Student: The target is NAD(+) diphosphatase from Treponema: MDYYIFRSKDLLVRKDSHALPDEKTWLALRESKSVCDIFSETPYAYTAALLQDGAVDENYELIPIRSYFAEHDETESARAARAKGMLAWRRTYNFCPSCASPLADDEKLSARNCTNCGAQFFPRIEPCVIVLVTKGDKLLLAKHRTRNQNIHTCIAGFIEIGESAEQAVVREVHEEVGIEIKDLRYVGSQGWPFPDQLMLGFRAEYESGDIRVQESELVEAKWFTRDALPPFPKQGSMGWRLITGVYG

The starting minibinder is: MPEGMRIIGAMAVEEALRLARTPEARALIERHAAALRRRFPENADLIRFYVGRDRHRNPLGALVARRRDASGRAVTLEAIEIPLDGMDVDV

Here is the predicted structure of the unmutated complex.
């Protein structure tokens, strides 16, 4: 049984190993009423909860979940991502969108059922693309206006209904930076629980046009050489994998 | 619903207040919820806090008063945009 205990975006881990809490620690937190919003999925052998305000046991600390992803393999990271995503979804998806009646957890499926009309809803997964555009040896990186303001990263955006992932890549690059691209190549994907994204990673080559940023989204977009990269995403993200070329 | 809002989900007003981490966020929710209860006293049980994204995909909340129509579907009476600043909500 794994215990994923969150305070905001941070995960409770042991200081010495960054291992998850053991059952003894979990039971102590339960007994002291230090956790709320407890959710368990037996088929997946985990419990998730929110840590109440207060002191943390001296052998434990809170780390950003992104740091956990950087330190753990893909299987362990996916389990933590599931726990975070399910907790976030359950906190925000309490009423039927049609009739406004309460939802209840399904007994067997990772779903919520309307207590009135019987409609069934599954955890939301938001498909997104992220693309590294290259022009010879140069990388196109952009600085977002409102998020991750201290770094440059790849162009990313949600897939719209009716689009293929490739069409979304072309559209997002055109909308945000005003250029044309060619030679799109899928390089991998990643579950990204902020709160419910699936990031589909691509490379593409510059074809034509001058950079013209969409000011509502970006502060700037520029071509960078690999020997003069700006601050960019930490290890464990698809952006890091695209920029560094480490996919595995 | 606010125009162009992409809804992710809804919660009770009391839950939204639990997720408000600043006095400013809490006061804003309380003020607008009270206003909706006064304007729609017969629909108080259908005043909920919605979370989602605006037309520019930025996080946005809303307090929404609804009623049920003859078919049992919920229809919006009024929606008030609530910034998610100071709330422990991830959208």
């Amino acid at each position: 049984m794994d215990y994923y205990i969150f305070r905001s975006k941070d995960l409770l881990v042991r200081k010495d190993s960054h291992a998850l809490p053991d059952e003894k620690t979990w039971l102590a937190l339960r007994e002291s009423k230090s956790v709320c919003d407890i959710f368990s999925e037996t088929p997946y052998a985990y419990t998730a909860a929110l840590l109440q305000d207060g002191a943390v046991d001296e052998n434990y600390e809170l780390i950003p979940i992104r740091s956990y992803f950087a330190e753990h393999d893909e299987t362990e990271s996916a389990r933590a991502a599931r726990a975070k995503g399910m907790l976030a979804w359950r906190r925000t998806y309490n009423f039927c969108p049609s009739c406004a009646s309460p939802l209840a957890d399904d007994e067997k499926l990772s779903a919520r059922n309307c207590t009135n009309c019987g409609a069934q809803f599954f955890p939301r997964i938001e498909p997104c693309v992220i693309v590294l555009v290259t022009k010879g040896d140069k990388l196109l990186l952009a600085k977002h206006r409102t998020r991750n303001q201290n770094i440059h990263t790849c162009i990313a955006g949600f897939i719209e209904i009716g689009e293929s992932a490739e069409q979304a890549v072309v559209r997002e690059v055109h909308e945000e930076v005003g250029i044309e691209i060619k030679d799109l190549r899928y390089v991998g994907s990643q579950g990204w629980p902020f709160p419910d994204q699936l990031m589909l990673g691509f490379r593409a080559e510059y074809e034509s046009g001058d950079i013209r940023v969409q000011e509502s989204e970006l502060v700037e977009a520029k071509w960078f050489t690999r020997d003069a990269l700006p601050p960019f995403p930490k290890q464990g993200s698809m952006g890091w994998r695209l920029i560094t070329g480490v996919y595995g | 619903m606010p125009e162009g809002m992409r809804i992710i989900g809804a919660m009770a007003v009391e839950e939204a207040l639990r997720l408000a981490r600043t006095p400013e966020a809490r006061a804003l929710i309380e003020r607008h919820a009270a206003a909706l209860r006064r304007r729609f006293p017969e629909n108080a049980d259908l005043i909920r806090f919605y979370v989602g994204r605006d037309r520019h995909r930025n996080p946005l909340g809303a307090l929404v008063a609804r009623r049920r129509d003859a078919s049992g579907r919920a229809v919006t009476l009024e929606a008030i945009e609530i910034p998610l600043d100071g709330m422990d909500v991830d959208v």

Tutor: All structures and binding effects here are computational predictions, not experimental measurements.

Student: What does the binder variant L19M/R21K do?

Tutor: L19, on the first helix, rests against target R91, while loop residue R21 forms a salt bridge with target D53. The pair is expected to enhance affinity and becomes the current lead. M19 still meets R91, but K21 has no lasting partner, and the bridges from binder R18 and R57 to target D37 and E160 disappear. Flexible methionine may fit R91 better, though neither substitution is tested alone.

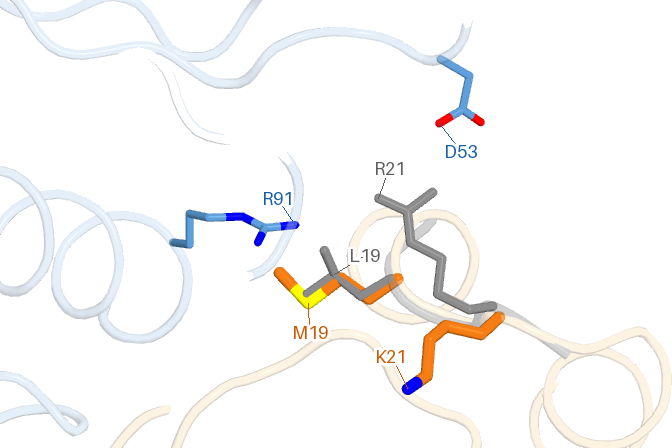
L19M/R21K near target D53 and R91, with old side chains in gray, new ones in orange and target residues in blue. The close-ups each come from a single predicted structure, whose polar contacts are dashed; the text goes by what most predictions agree on, which may be fewer bonds.

Student: How about I8V/R48E?

Tutor: I8, on the first strand, grazes target T92, Y93 and R124. R48, on the second, lies against target F95 and hydrogen-bonds to the backbone of A100. Predicted binding is far weaker, so the pair is dropped. No reliable bound arrangement emerges to show new contacts. Glutamate cannot donate arginine's hydrogen bond and valine has less reach than isoleucine, so either could contribute.

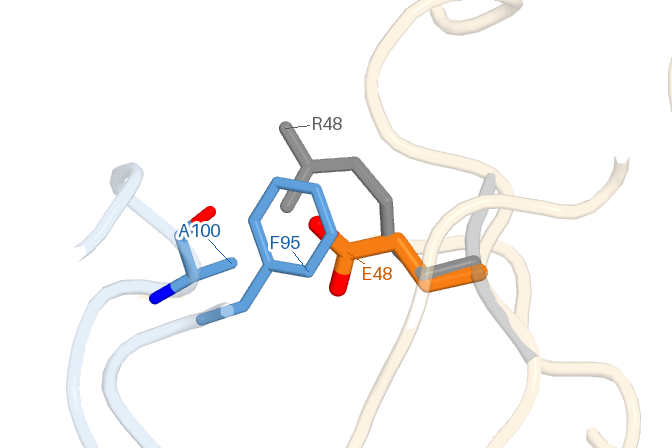
R48E beside target F95 and A100.

Student: What happens with A10L?

Tutor: A10, on the first strand, makes backbone-to-backbone hydrogen bonds with target T92 and N94 and sits against F95. The result is a predicted loss, and alanine stays. Leucine keeps those contacts, and binder D90 even gains a salt bridge to target K9, so the contacts do not explain it. Perhaps bulk is awkward where the backbones come so close.

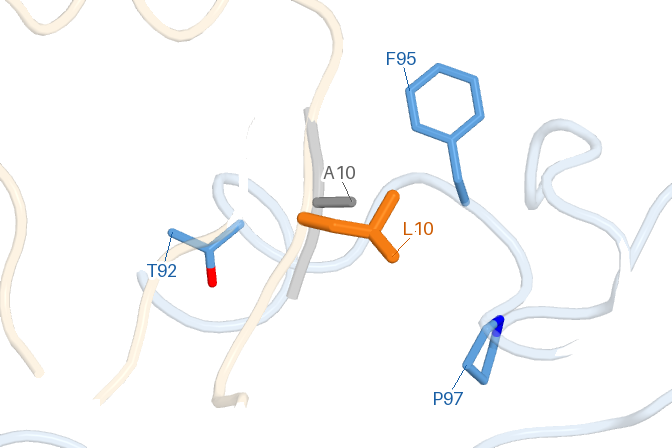
A10L among target T92, F95 and P97.

Student: And R57V?

Tutor: R57, on the third strand, leans on target F158. Predicted binding is about the same, and the current lead stands. Valine also reaches F158, suggesting that a small hydrophobic group serves this ring as well as arginine does.

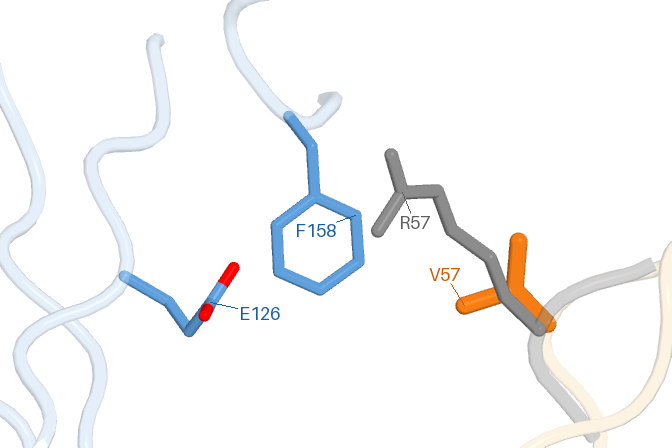
R57V with target E126 and F158.

Student: What does M11I change?

Tutor: M11, on the first strand, contacts target T92. The modelled interaction gets stronger, and M11I joins the current lead. Isoleucine has the same partner. Its branched side chain favors strand geometry, so it may steady the segment that bonds to the target's backbone.

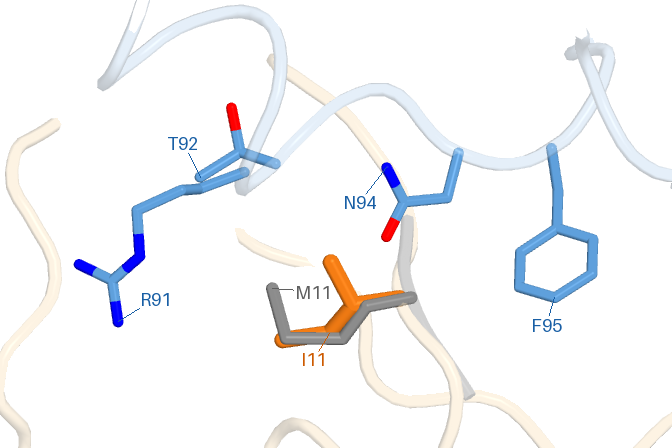
M11I amid target R91, T92, N94 and F95.

Student: What if K21R restores the original arginine?

Tutor: K21 has no persistent contact with the target. Expected affinity hardly moves, so lysine remains. Arginine recovers the salt bridge to target D53, which seems to add little, perhaps because water competes for these charges. This also points to L19M as the likelier source of the earlier predicted gain.

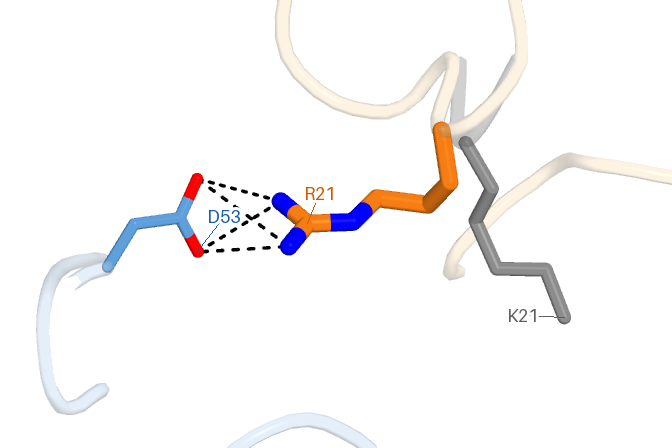
K21R near target D53.

Student: How does R66L fare?

Tutor: R66, on the third strand, only brushes target P97. This is a predicted gain, and it is carried forward. Leucine merely skims target A100, so direct contact offers little explanation. Removing a charge or improving the binder's own packing might be responsible.

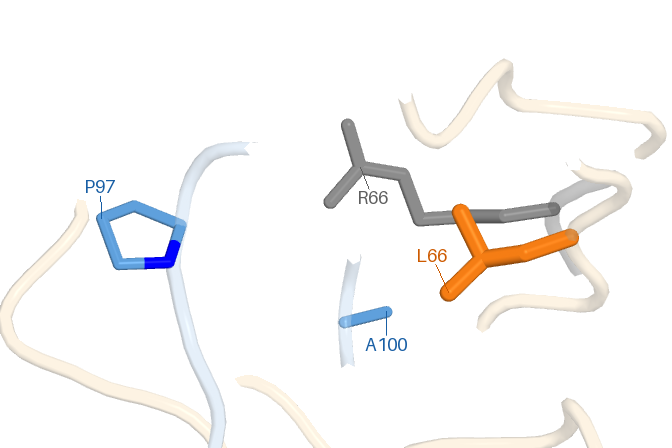
R66L alongside target P97 and A100.

Student: And K21R with L66 in place?

Tutor: K21 still lacks a regular target partner. Again predicted binding is essentially unchanged, and lysine stays. This time arginine forms no lasting contact either, which supports the idea that the bridge to target D53 is dispensable.

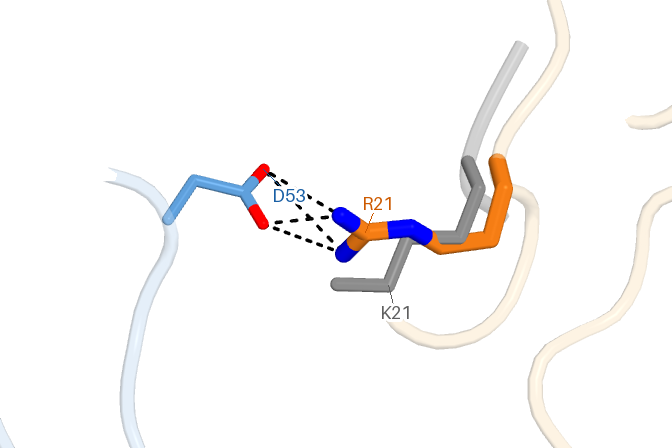
K21R and target D53.

Student: What about K21I/D88H?

Tutor: K21 remains unengaged, whereas loop residue D88 nestles against target S8 and has a backbone hydrogen bond with target R91. The pair is expected to reduce affinity and is set aside. I21 finds no partner, H88 only grazes R91, and binder R57 loses a salt bridge it makes to target E126 in the current lead. D88H is the likelier cause, since aspartate suits the positive R91, but its effect is not isolated.

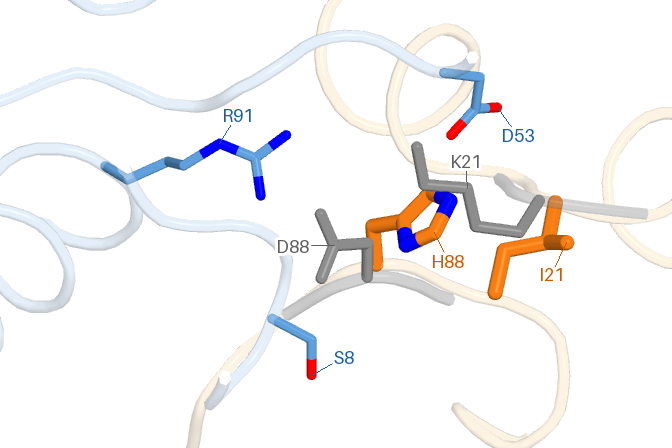
K21I/D88H with target S8, D53 and R91.

Student: What does D90L do in that same stretch?

Tutor: D90 forms a salt bridge with target K84 and lies against A88 and P195. The modelled interaction gets much weaker, so aspartate is retained. Leucine settles against target S8, L87 and A88. Elsewhere, binder R6 meets target F158, binder I8 meets target P195, and binder R53 hydrogen-bonds to the backbone of target F194, while binder R57 loses its bridge to target E126. The charge pair with K84 probably positions the binder's tail in a way these new contacts cannot replace.

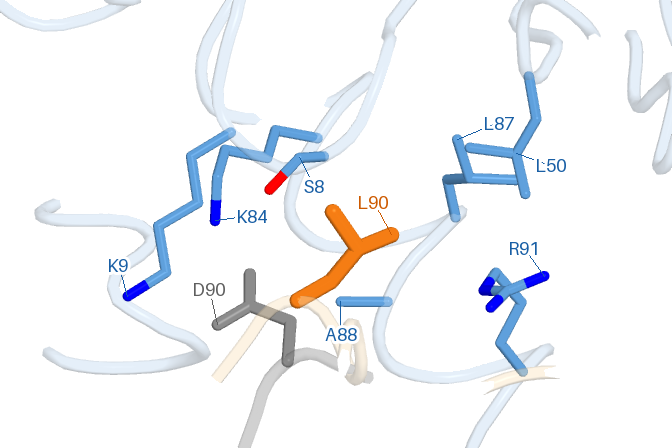
D90L surrounded by target residues including S8, K84, L87 and A88.

Student: And R53S?

Tutor: Binder R53, on the second strand, lightly touches target E126, F194, P195 and D196. There is no appreciable predicted change, and the current lead is kept. Serine has no steady contact, while binder D88 gains a salt bridge to target R91. The arginine's glancing contacts appear to contribute little.

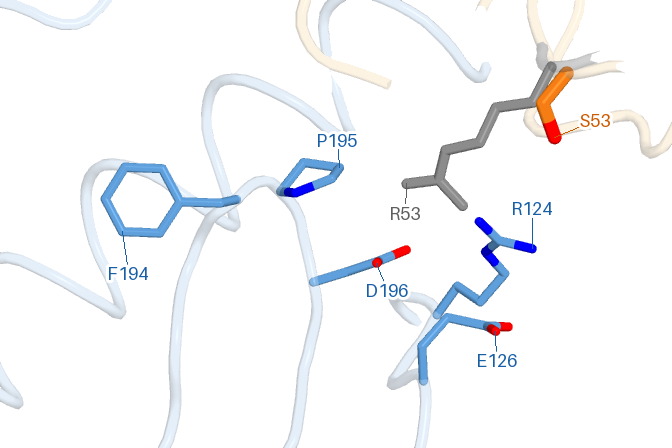
R53S near target R124, E126, F194, P195 and D196.

Student: What comes of R48I/R57I?

Tutor: R48 contacts target F95 and bonds to the A100 backbone; R57 bridges to target E126 and rests on F158. Predicted binding stays about level, so both arginines remain. I48 packs against F95 and A100, I57 keeps F158, and binder D88 gains a bridge to target R91. Hydrophobic contact may be enough at both positions. If so, losing the hydrogen bond alone would not explain I8V/R48E, leaving the negative charge or the valine under suspicion.

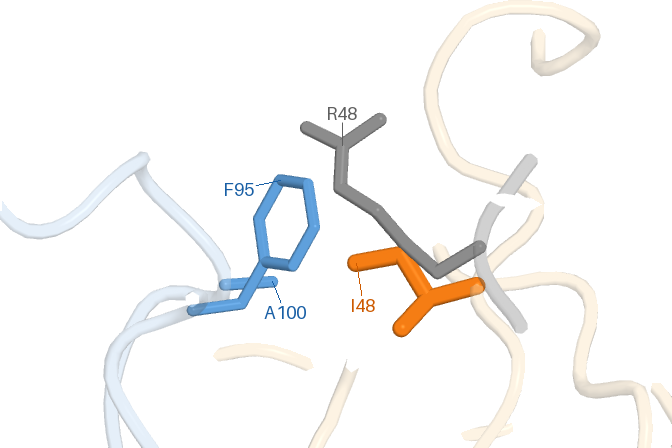
R48I beside target F95 and A100.

Student: How about R68H?

Tutor: R68, on the third strand, hydrogen-bonds to target S101 and the backbone of C99. Expected affinity is similar, and the variant is not adopted. Histidine keeps only the C99 bond; binder I8 gains contact with target R124, and binder R57 loses its bridge to target E126. The S101 bond looks optional, although these shifts could offset one another.

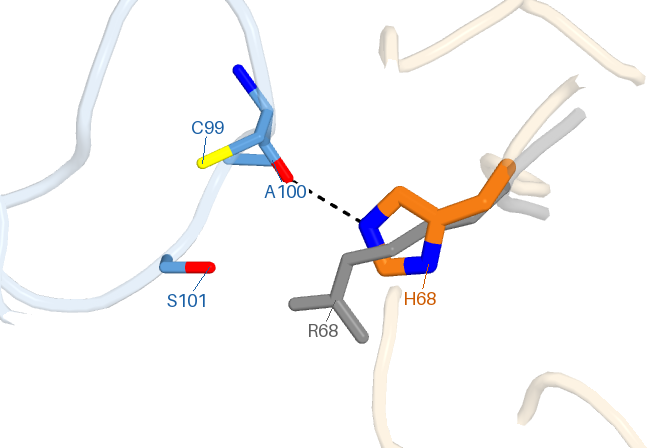
R68H next to target C99, A100 and S101.

Student: What happens with R53Y/G72I?

Tutor: R53 has its light contacts around target P195, and G72, on the fourth strand, skims target S98 and C99. The predicted loss is large, and the current lead stands. Y53 just reaches P195, I72 still skims the same residues, and binder I8 gains contact with target R124. These small changes do not account for the loss. Either new side chain might strain the binder, but their effects cannot be separated.

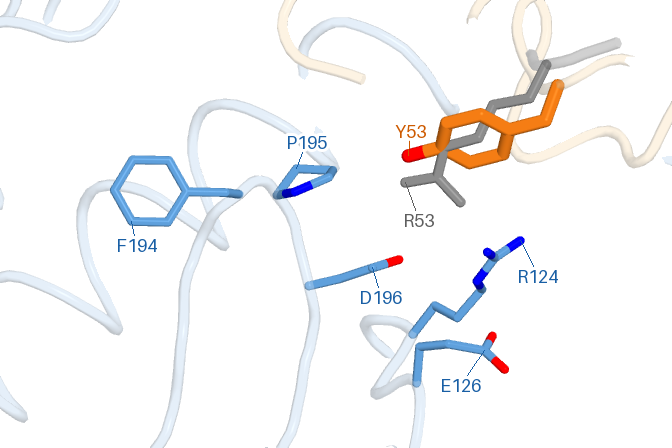
R53Y with target R124, E126, F194, P195 and D196.

Student: And G72W on its own?

Tutor: Starting from the same faint contacts with target S98 and C99, the modelled interaction is about as strong as before, so glycine stays. Tryptophan lies against C99. Size alone at position 72 is therefore unlikely to explain the previous variant; isoleucine's branching, the tyrosine or their combination could.

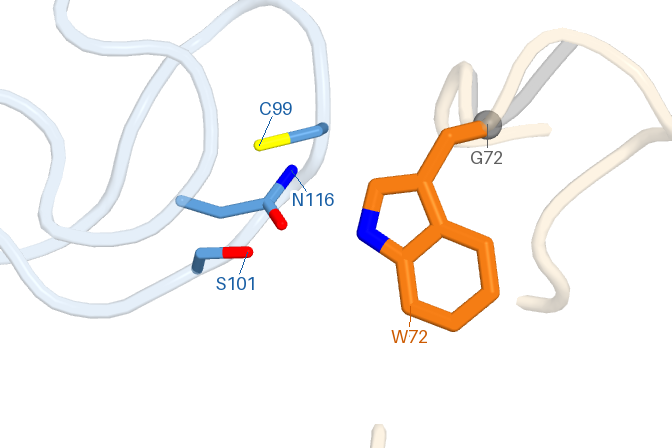
G72W near target C99, S101 and N116.

Student: What does I7P/A10S do?

Tutor: Both sit on the first strand. I7 brushes target R124, while A10 bonds to the backbones of target T92 and N94 and touches F95. Predicted binding is stronger, making this the current lead. P7 has no lasting target contact, and S10 keeps the backbone bonds without the F95 packing. Binder I8 now rests on target R124, and binder I11 adds target N94. Proline may restrain the strand in a useful shape, with serine small enough to fit where leucine is disfavored, but the credit belongs to the pair.

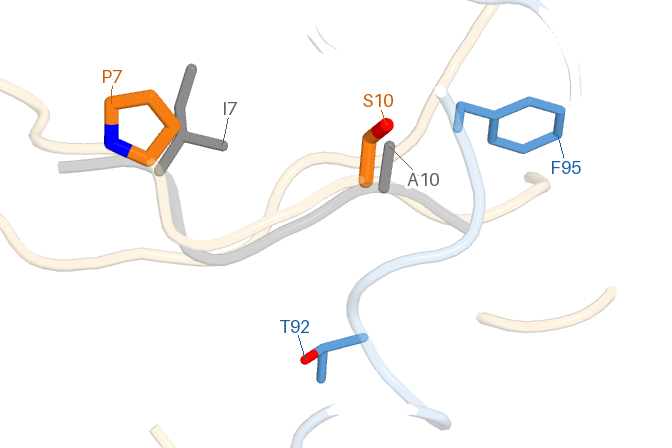
I7P/A10S with target T92 and F95.

Student: Which design ranks highest overall?

Tutor: The one carrying I7P/A10S/M11I/L19M/R21K/R66L, with a confidently modelled interface and far stronger predicted binding than the start: MPEGMRPIGSIAVEEALRMAKTPEARALIERHAAALRRRFPENADLIRFYVGRDRHRNPLGALVALRRDASGRAVTLEAIEIPLDGMDVDV

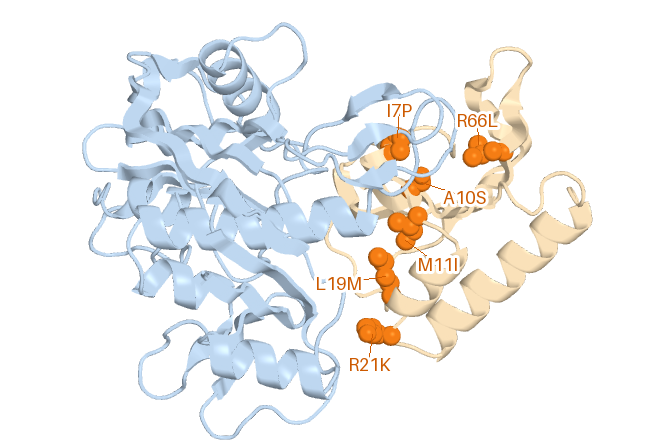
The whole final complex, with the target in pale blue, the binder in pale orange and side chains that differ from the start as orange spheres.

Student: So what does this target want from a binder?

Tutor: The predictions favor a strand that bonds to the backbone of target T92 and N94, with a small residue at binder position 10 and isoleucine at 11. Proline at 7 is favored together with serine at 10. So are leucine at 66 and, probably, methionine at 19 against target R91. In the tail, they favor aspartate at 90 to pair with target K84, and probably aspartate at 88 near target R91.

Binder positions 48 and 57 appear to need side chains that cover target F95 and F158, whether arginine or isoleucine. Single substitutions at 21, 53, 68 and 72 make little predicted difference, and extra salt bridges do not reliably help. The predictions argue against leucine at 10 or 90, and against the pairs I8V/R48E, K21I/D88H and R53Y/G72I.